User: What is the target, and what sort of site does it offer?

Model: It is an HTH iclR-type domain-containing protein from Sphingomonas. The site spans several helices and loops, with both nonpolar and charged side chains.

User: The target sequence is: MTGGTPDSGAQDHDAPTRERLVQEARRSIIARRALTGRLPPAFIPDPALDFLKALYVAQAEGRGMSRRELCDQTTVAPSVAARWIGALVAEALAFERAGEVHLSAHGLSVVEDGMRAVIAATSDLP

The starting design, a 64-residue minibinder, is: SEEREIMKKMMKILDQEDLREALKRVEDYLEKKGGISPKEEIEIVFAFLYQMKNYRKFLEVILR

The two are predicted to dock like this:
Amino acid sequence: MTGGTPDSGAQDHDAPTRERLVQEARRSIIARRALTGRLPPAFIPDPALDFLKALYVAQAEGRGMSRRELCDQTTVAPSVAARWIGALVAEALAFERAGEVHLSAHGLSVVEDGMRAVIAATSDLP
Amino acid sequence: SEEREIMKKMMKILDQEDLREALKRVEDYLEKKGGISPKEEIEIVFAFLYQMKNYRKFLEVILR
Repeated sequence: MTGGTPDSGAQDHDAPTRERLVQEARRSIIARRALTGRLPPAFIPDPALDFLKALYVAQAEGRGMSRRELCDQTTVAPSVAARWIGALVAEALAFERAGEVHLSAHGLSVVEDGMRAVIAATSDLP
Repeated sequence: SEEREIMKKMMKILDQEDLREALKRVEDYLEKKGGISPKEEIEIVFAFLYQMKNYRKFLEVILR
């Protein structure tokens, strides 16, 4: 008799692994950069969600991100970044510790649910 | 061709009215700007549609 119980992550062709969720977050950040400088800022959604995605990628790499790193990676002006980072902390999606911004447990859950939804909605796109 | 398949996927996304209107604004802007190759336009449109769907999905999760 086989001793294996089906892994919930292996039961579905479309069930995304954490690695796939992280990769999708990276893709989202790249897509925003492709629009910067090509479209007016008014057409591009606010960067707060890309901060969450950047923090998610950093967490997968075992680290947080300084405010400067968030500005640099998302190509957002420092004053805009400060406002949005402050909002994320106020909403308890992120927290600051030792000069770095990190996802909270709630923020992590939100980002992963969001990335699952994005993958499901874009699975038919190249 | 690969470009034709990309366009078919984009048209299916456009069945949603808000996305169609948002895409029209982008297309109007790019037409007025001019000097955009067909390949560049496809890249911009694809990235824009991806960001709009991504933004909507995150808002659904965050605000609800």

What kind of evidence is there?

Model: All structures are computed, and every outcome comes from comparing predicted interfaces, not from measurement. Each mutant is judged against the parent, meaning the best design so far.

User: What does Ile44→Asp do, in the binder's third helix?

Model: It is inferior by the score, so the starting design remains the parent. Neither can be placed reliably on the target, so contacts cannot explain the difference.

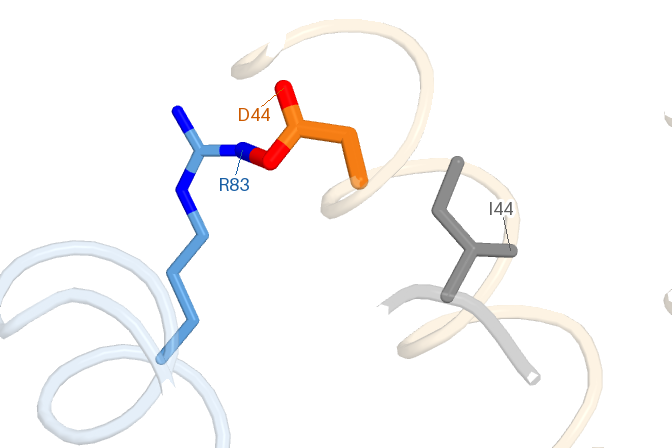
Ile44→Asp with target Arg83, the old binder laid onto the new pose; in close-ups the old side chain is gray, the new one orange and target residues blue. Each close-up shows one of several predicted models, with close polar atoms joined by dashes; only those that persist from model to model count as bonds in the text.

User: And Asn54→Ala, in the same helix?

Model: It is predicted to strengthen binding greatly and becomes the parent. The binder had no dependable placement before, but now Ala54 rests against target Val118. A small, helix-friendly methyl group probably suits this nonpolar spot better than a polar amide.

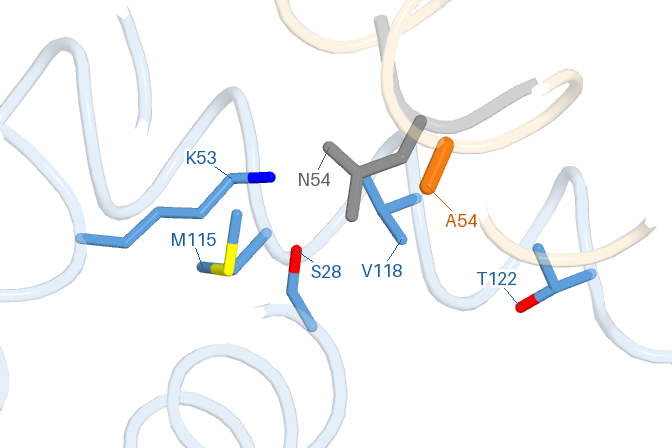
Asn54→Ala with target Ser28, Met115, Val118 and Thr122.

User: What about Lys57→Ala, a turn further along?

Model: This mutant is superior by the score and is carried forward. The lysine lay against target Ala117 and Ala121, whereas alanine keeps only Ala117, and binder Lys53 gains target Leu125. Removing a long, charged chain from a nonpolar surface may allow a closer fit.

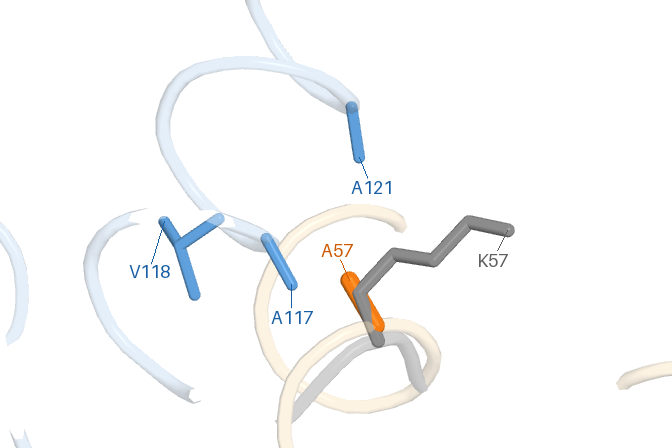
Lys57→Ala with target Ala117, Val118 and Ala121.

User: Next door is Phe58→Met. How does it fare?

Model: It is predicted to be neutral and is not kept. Methionine retains the ring's contacts with target Leu49, Leu52, Lys53 and Met115 but loses Val111 and Gly114, while binder Ile6 gains target Trp84. This pocket seems to accept either large hydrophobic side chain.

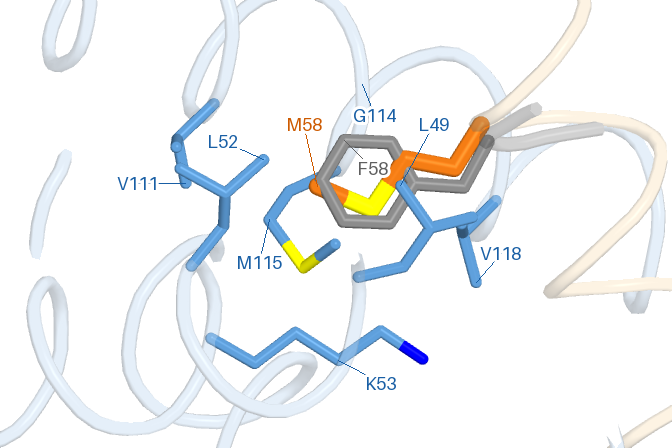
Phe58→Met with target Leu49, Leu52, Lys53, Val111, Gly114 and Met115.

User: What happens with Arg4→Asn/Tyr29→Phe/Val61→Phe, one mutation in each helix?

Model: The combination is far inferior by the score and is discarded. Asn4 loses arginine's marginal contact with target Glu91. Position 29 still meets target Leu39, Pro40 and Phe43, and position 61 still meets Asp113 and Gly114. Elsewhere, binder Glu3 loses target Trp84 and binder Tyr50 loses target Val118. No single mutation can be blamed.

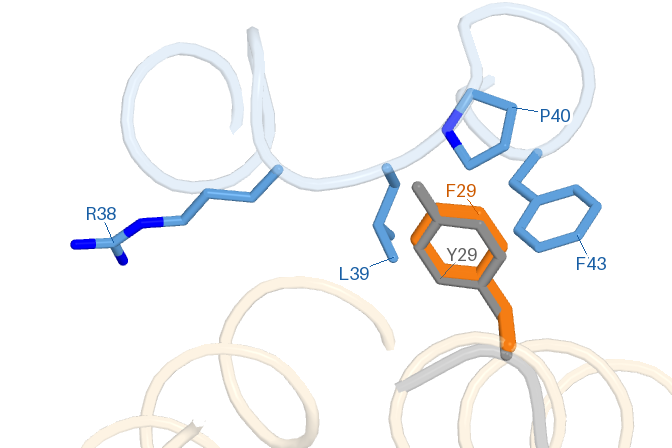
Tyr29→Phe with target Arg38, Leu39, Pro40 and Phe43.

User: And Tyr55→Met, in the third helix?

Model: The mutation is predicted to be beneficial, giving a new parent. Tyrosine lay against target Pro45, Asp46 and Leu49, whereas methionine only grazes Arg32, Pro45 and Leu49. Binder Met52 loses target Pro45, but binder Met10 gains it and binder Ile6 gains target Trp84. The slimmer, flexible side chain may let the first helix settle closer.

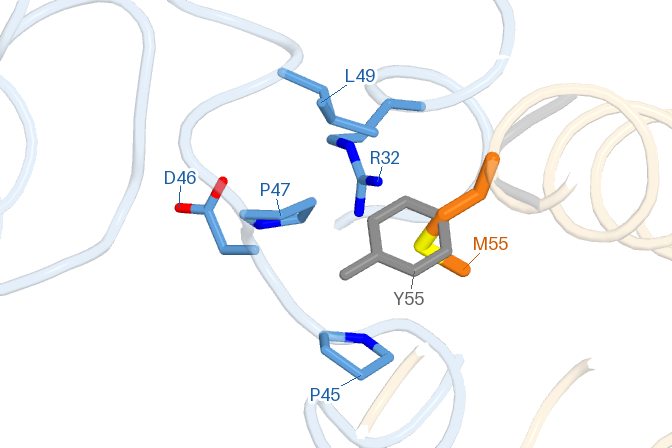
Tyr55→Met with target Arg32, Pro45, Asp46, Pro47 and Leu49.

User: How about Glu3→Met/Val26→Ala/Ala47→Ile, in the first, second and third helices respectively?

Model: It is level with the parent by the score and is not adopted. Met3 trades a salt bridge to target Arg83 for contacts with Leu88 and Glu91, keeping Trp84 and Ala87. Ala26 keeps target Phe43 but loses Leu39, and Ile47 extends beyond target Leu35 to Ala31 and Ala34. Gains and losses may cancel.

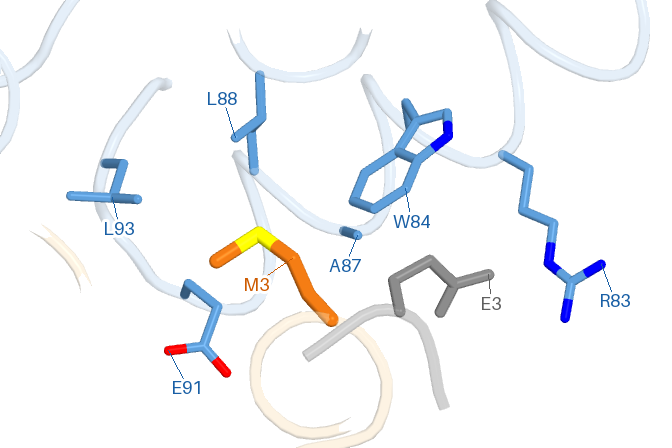
Glu3→Met with target Arg83, Trp84, Ala87, Leu88 and Glu91.

User: What of Arg4→Leu/Tyr29→Phe/Val61→Ala?

Model: These together are predicted to weaken binding, so the parent stays. In this parent Arg4 forms a salt bridge with target Glu91, which leucine cannot do. Ala61 only skims target Asp113, Gly114 and Ala117, where valine sat firmly on the first two. Phe29 keeps tyrosine's partners. Either loss could contribute, but neither is isolated.

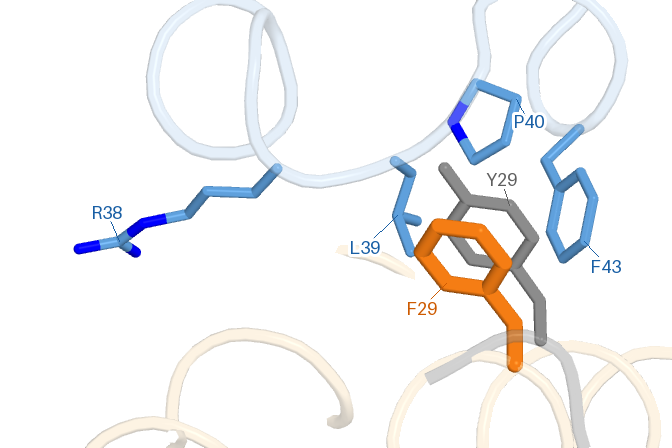
Tyr29→Phe with target Arg38, Leu39, Pro40 and Phe43.

User: And Ser1→Pro/Leu30→Tyr/Tyr50→Val, at the N-terminus and in the second and third helices?

Model: The set is predicted to be strongly deleterious and is dropped. Tyr50 hydrogen-bonds to target Glu24 and lies against Arg27, Ser28, Ala31, Val118, Thr122 and Leu125, of which valine retains only Leu125. Pro1 loses a faint contact with target Glu91, while Tyr30, replacing a loosely engaged leucine, hydrogen-bonds to the backbone of target Arg38. Losing the ring at 50 is the likeliest cause, though it is not tested alone.

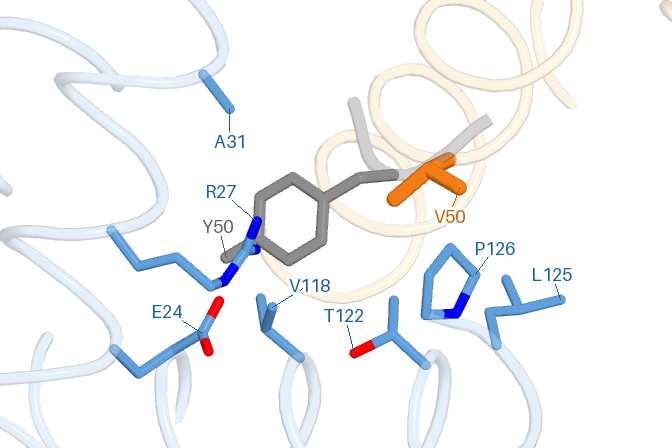
Tyr50→Val with target Glu24, Arg27, Ala31, Val118, Thr122 and Leu125.

User: What does Leu59→Ile do, late in the third helix?

Model: By the score it is inferior, and leucine stays. Both residues contact target Leu49, but binder Glu2 and Glu3 lose their salt bridges to target Arg83, and Glu3 approaches the like-charged target Glu91. Isoleucine branches nearer the backbone, which might shift the first helix indirectly.

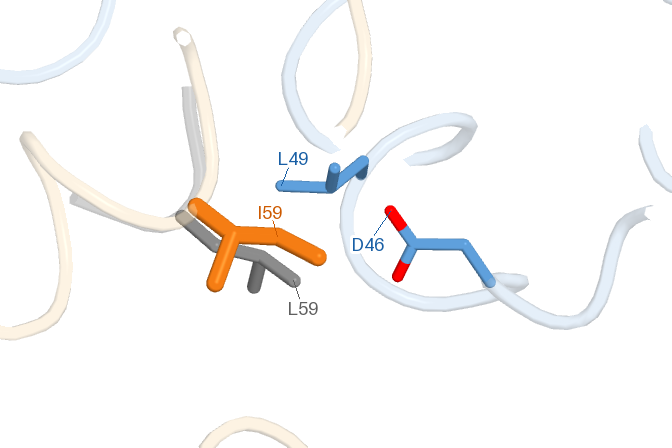
Leu59→Ile with target Asp46 and Leu49.

User: And the binder's own Leu49→Lys, mid-way along that helix?

Model: No real change in binding is predicted, and it is not kept. Lysine still contacts target Leu125, presumably through its hydrocarbon stem. Salt bridges from binder Glu2 to target Arg83 and binder Glu43 to target Arg38 disappear without evident cost.

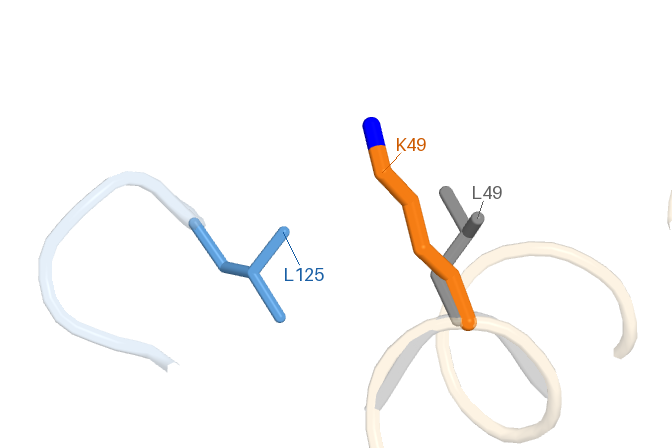
Binder Leu49→Lys with target Leu125.

User: What about Ile6→Thr, in the first helix?

Model: This is predicted to be neutral, leaving the parent unchanged. Threonine touches target Trp84 as isoleucine does, so a smaller branched side chain appears sufficient.

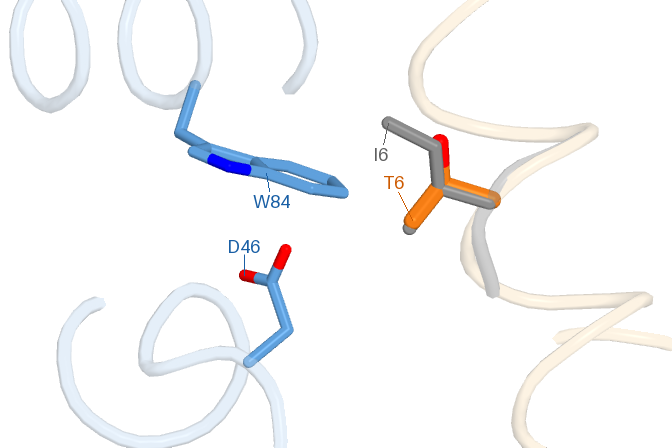
Ile6→Thr with target Asp46 and Trp84.

User: How does Ile44→Glu turn out?

Model: It is predicted to weaken binding sharply and is rejected. Isoleucine lies against target Arg38 and Leu39. Glutamate forms a salt bridge with Arg38 but abandons Leu39, and binder Val26 and Tyr29 lose that leucine too. The ion pair apparently cannot replace the nonpolar cluster, and the earlier result with aspartate also argues against an acid here.

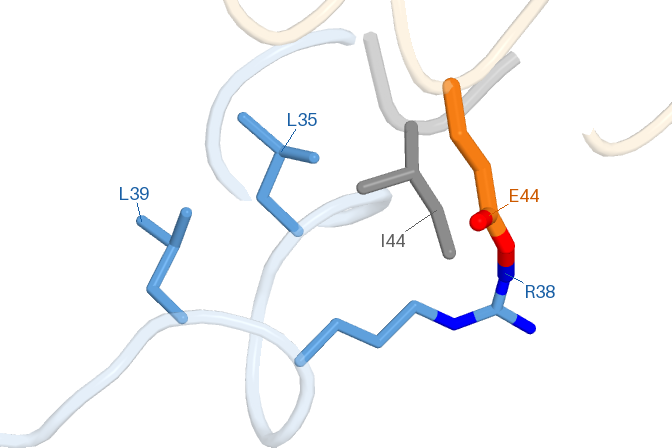
Ile44→Glu with target Leu35, Arg38 and Leu39.

User: And Glu3→Asn?

Model: That mutant is inferior by the score and goes no further. Glutamate contacts target Arg83, Trp84 and Ala87 and pairs with the arginine's charge, whereas asparagine reaches only Ala87. It probably offers neither the charge nor the length to engage this patch.

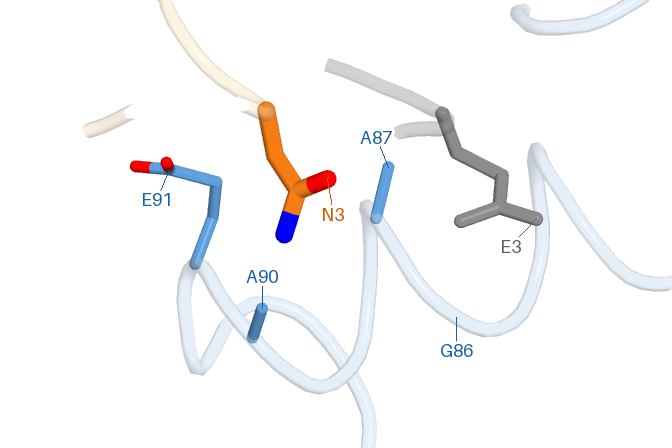
Glu3→Asn with target Gly86, Ala87, Ala90 and Glu91, the old binder laid onto the new pose.

User: What about Glu2→Trp/Glu3→Met/Ile36→Tyr?

Model: The trio is predicted to strengthen binding and becomes the parent. Both first-helix salt bridges to target Arg83 go, but Trp2 covers target Arg83, Trp84 and Ala87, and Met3 meets Trp84, Ala87, Leu88 and Glu91. In a binder loop, Tyr36 reaches target Arg38, where isoleucine had no stable partner. Binder Ser1 also gains a hydrogen bond to target Glu91. Broader nonpolar burial plausibly helps, but the credit belongs to the group.

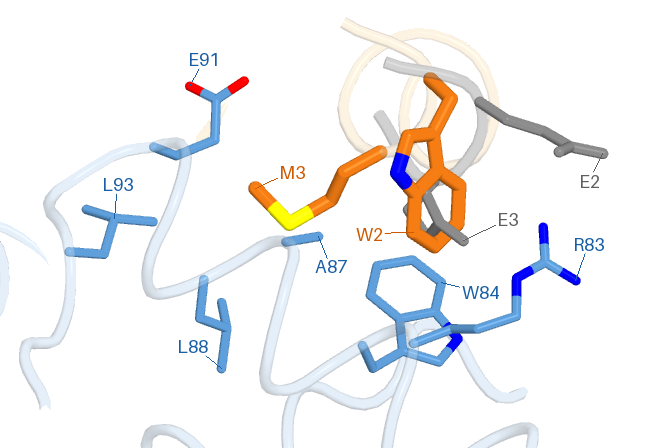
Glu2→Trp and Glu3→Met with target Arg83, Trp84, Ala87, Leu88 and Glu91.

User: What does Arg4→His do, just beside those?

Model: It ties with the parent by the score and is not retained. Histidine stays against target Glu91 without arginine's salt bridge, suggesting that this charge pair is dispensable here.

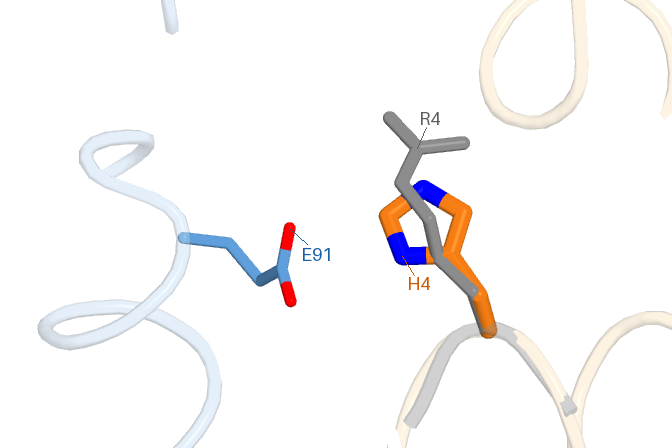
Arg4→His with target Glu91.

User: And Tyr29→Trp, in the second helix?

Model: The predicted effect is neutral, so tyrosine remains. The larger ring keeps target Leu39, Pro40 and Phe43 and adds Arg38, while binder Tyr50 loses some contact with target Glu24. Tyrosine may already cover the useful surface.

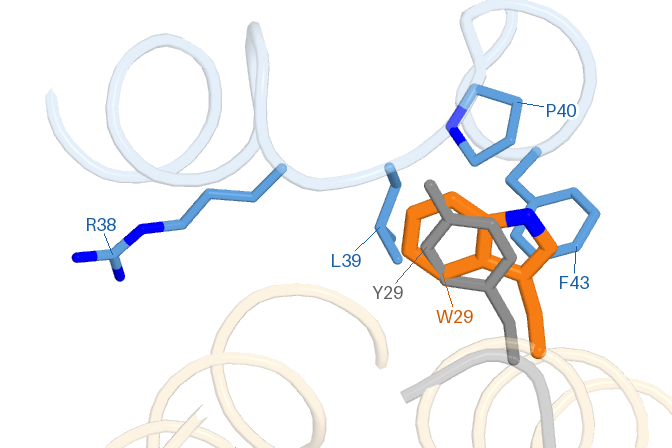
Tyr29→Trp with target Arg38, Leu39, Pro40 and Phe43.

User: What about Tyr36→Arg, in the loop?

Model: Predicted binding is essentially unchanged, and the parent stands. Arginine only brushes target Arg38, where tyrosine rested against it. This suggests that the ring at 36 contributes little, and that the earlier trio's gain comes mainly from positions 2 and 3.

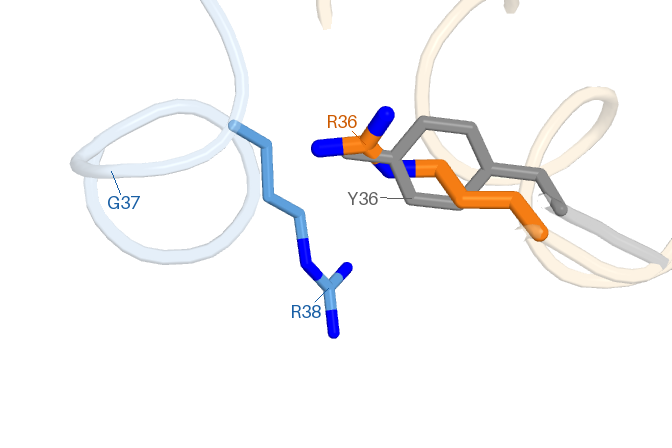
Tyr36→Arg with target Gly37 and Arg38.

User: And Trp2→Gln/Met3→Ala/Ala57→Ile?

Model: The mutant is inferior by a wide margin in the score and is not kept. Gln2 has no lasting target contact, and Ala3 keeps target Ala87 and Glu91 but loses Trp84 and Leu88. Ile57 adds target Ala121 to alanine's current partners, Ala117 and Val118. Uncovering the Trp84 patch is a plausible cause, though crowding at 57 cannot be excluded.

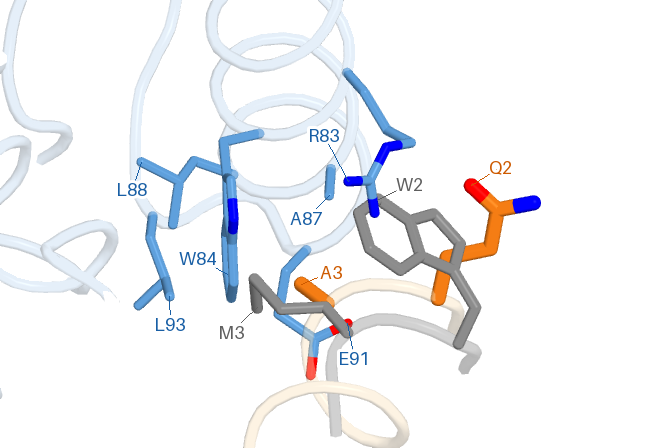
Trp2→Gln and Met3→Ala with target Arg83, Trp84, Ala87, Leu88 and Glu91.

User: Which design is best overall?

Model: The one carrying Glu2→Trp/Glu3→Met/Ile36→Tyr/Asn54→Ala/Tyr55→Met/Lys57→Ala. It is far superior to the start by the score, and its interface is confidently predicted.

Its sequence is: SWMREIMKKMMKILDQEDLREALKRVEDYLEKKGGYSPKEEIEIVFAFLYQMKAMRAFLEVILR

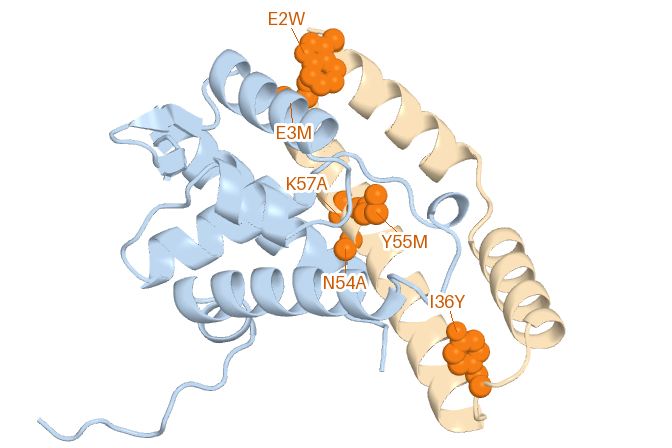
The final complex, with the target pale blue, the binder pale orange and side chains that differ from the start as orange spheres.

User: So what does this target want from a binder?

Model: The predictions favor a largely nonpolar interface centered on the binder's third helix. Alanine suits positions 54 and 57, facing target Val118 and Ala117, and methionine is preferred to tyrosine at 55, near target Pro45. Position 58 takes a large hydrophobic residue in the pocket by target Leu52 and Met115, with leucine at 59. Tyr50 appears to anchor the surface from target Glu24 to Leu125.

On the flanks, they favor Ile44 and an aromatic ring at 29 around target Leu39, and large nonpolar residues at 2 and 3 over target Trp84. Binder positions 4, 6, 36 and 49 each tolerate the single substitution tried.

The predictions argue against acids at 44, asparagine at 3 or 54, lysine at 57 and isoleucine at 59. Less certainly, since the evidence comes from combined mutations, they discourage shrinking the side chains at 2, 3 and 50.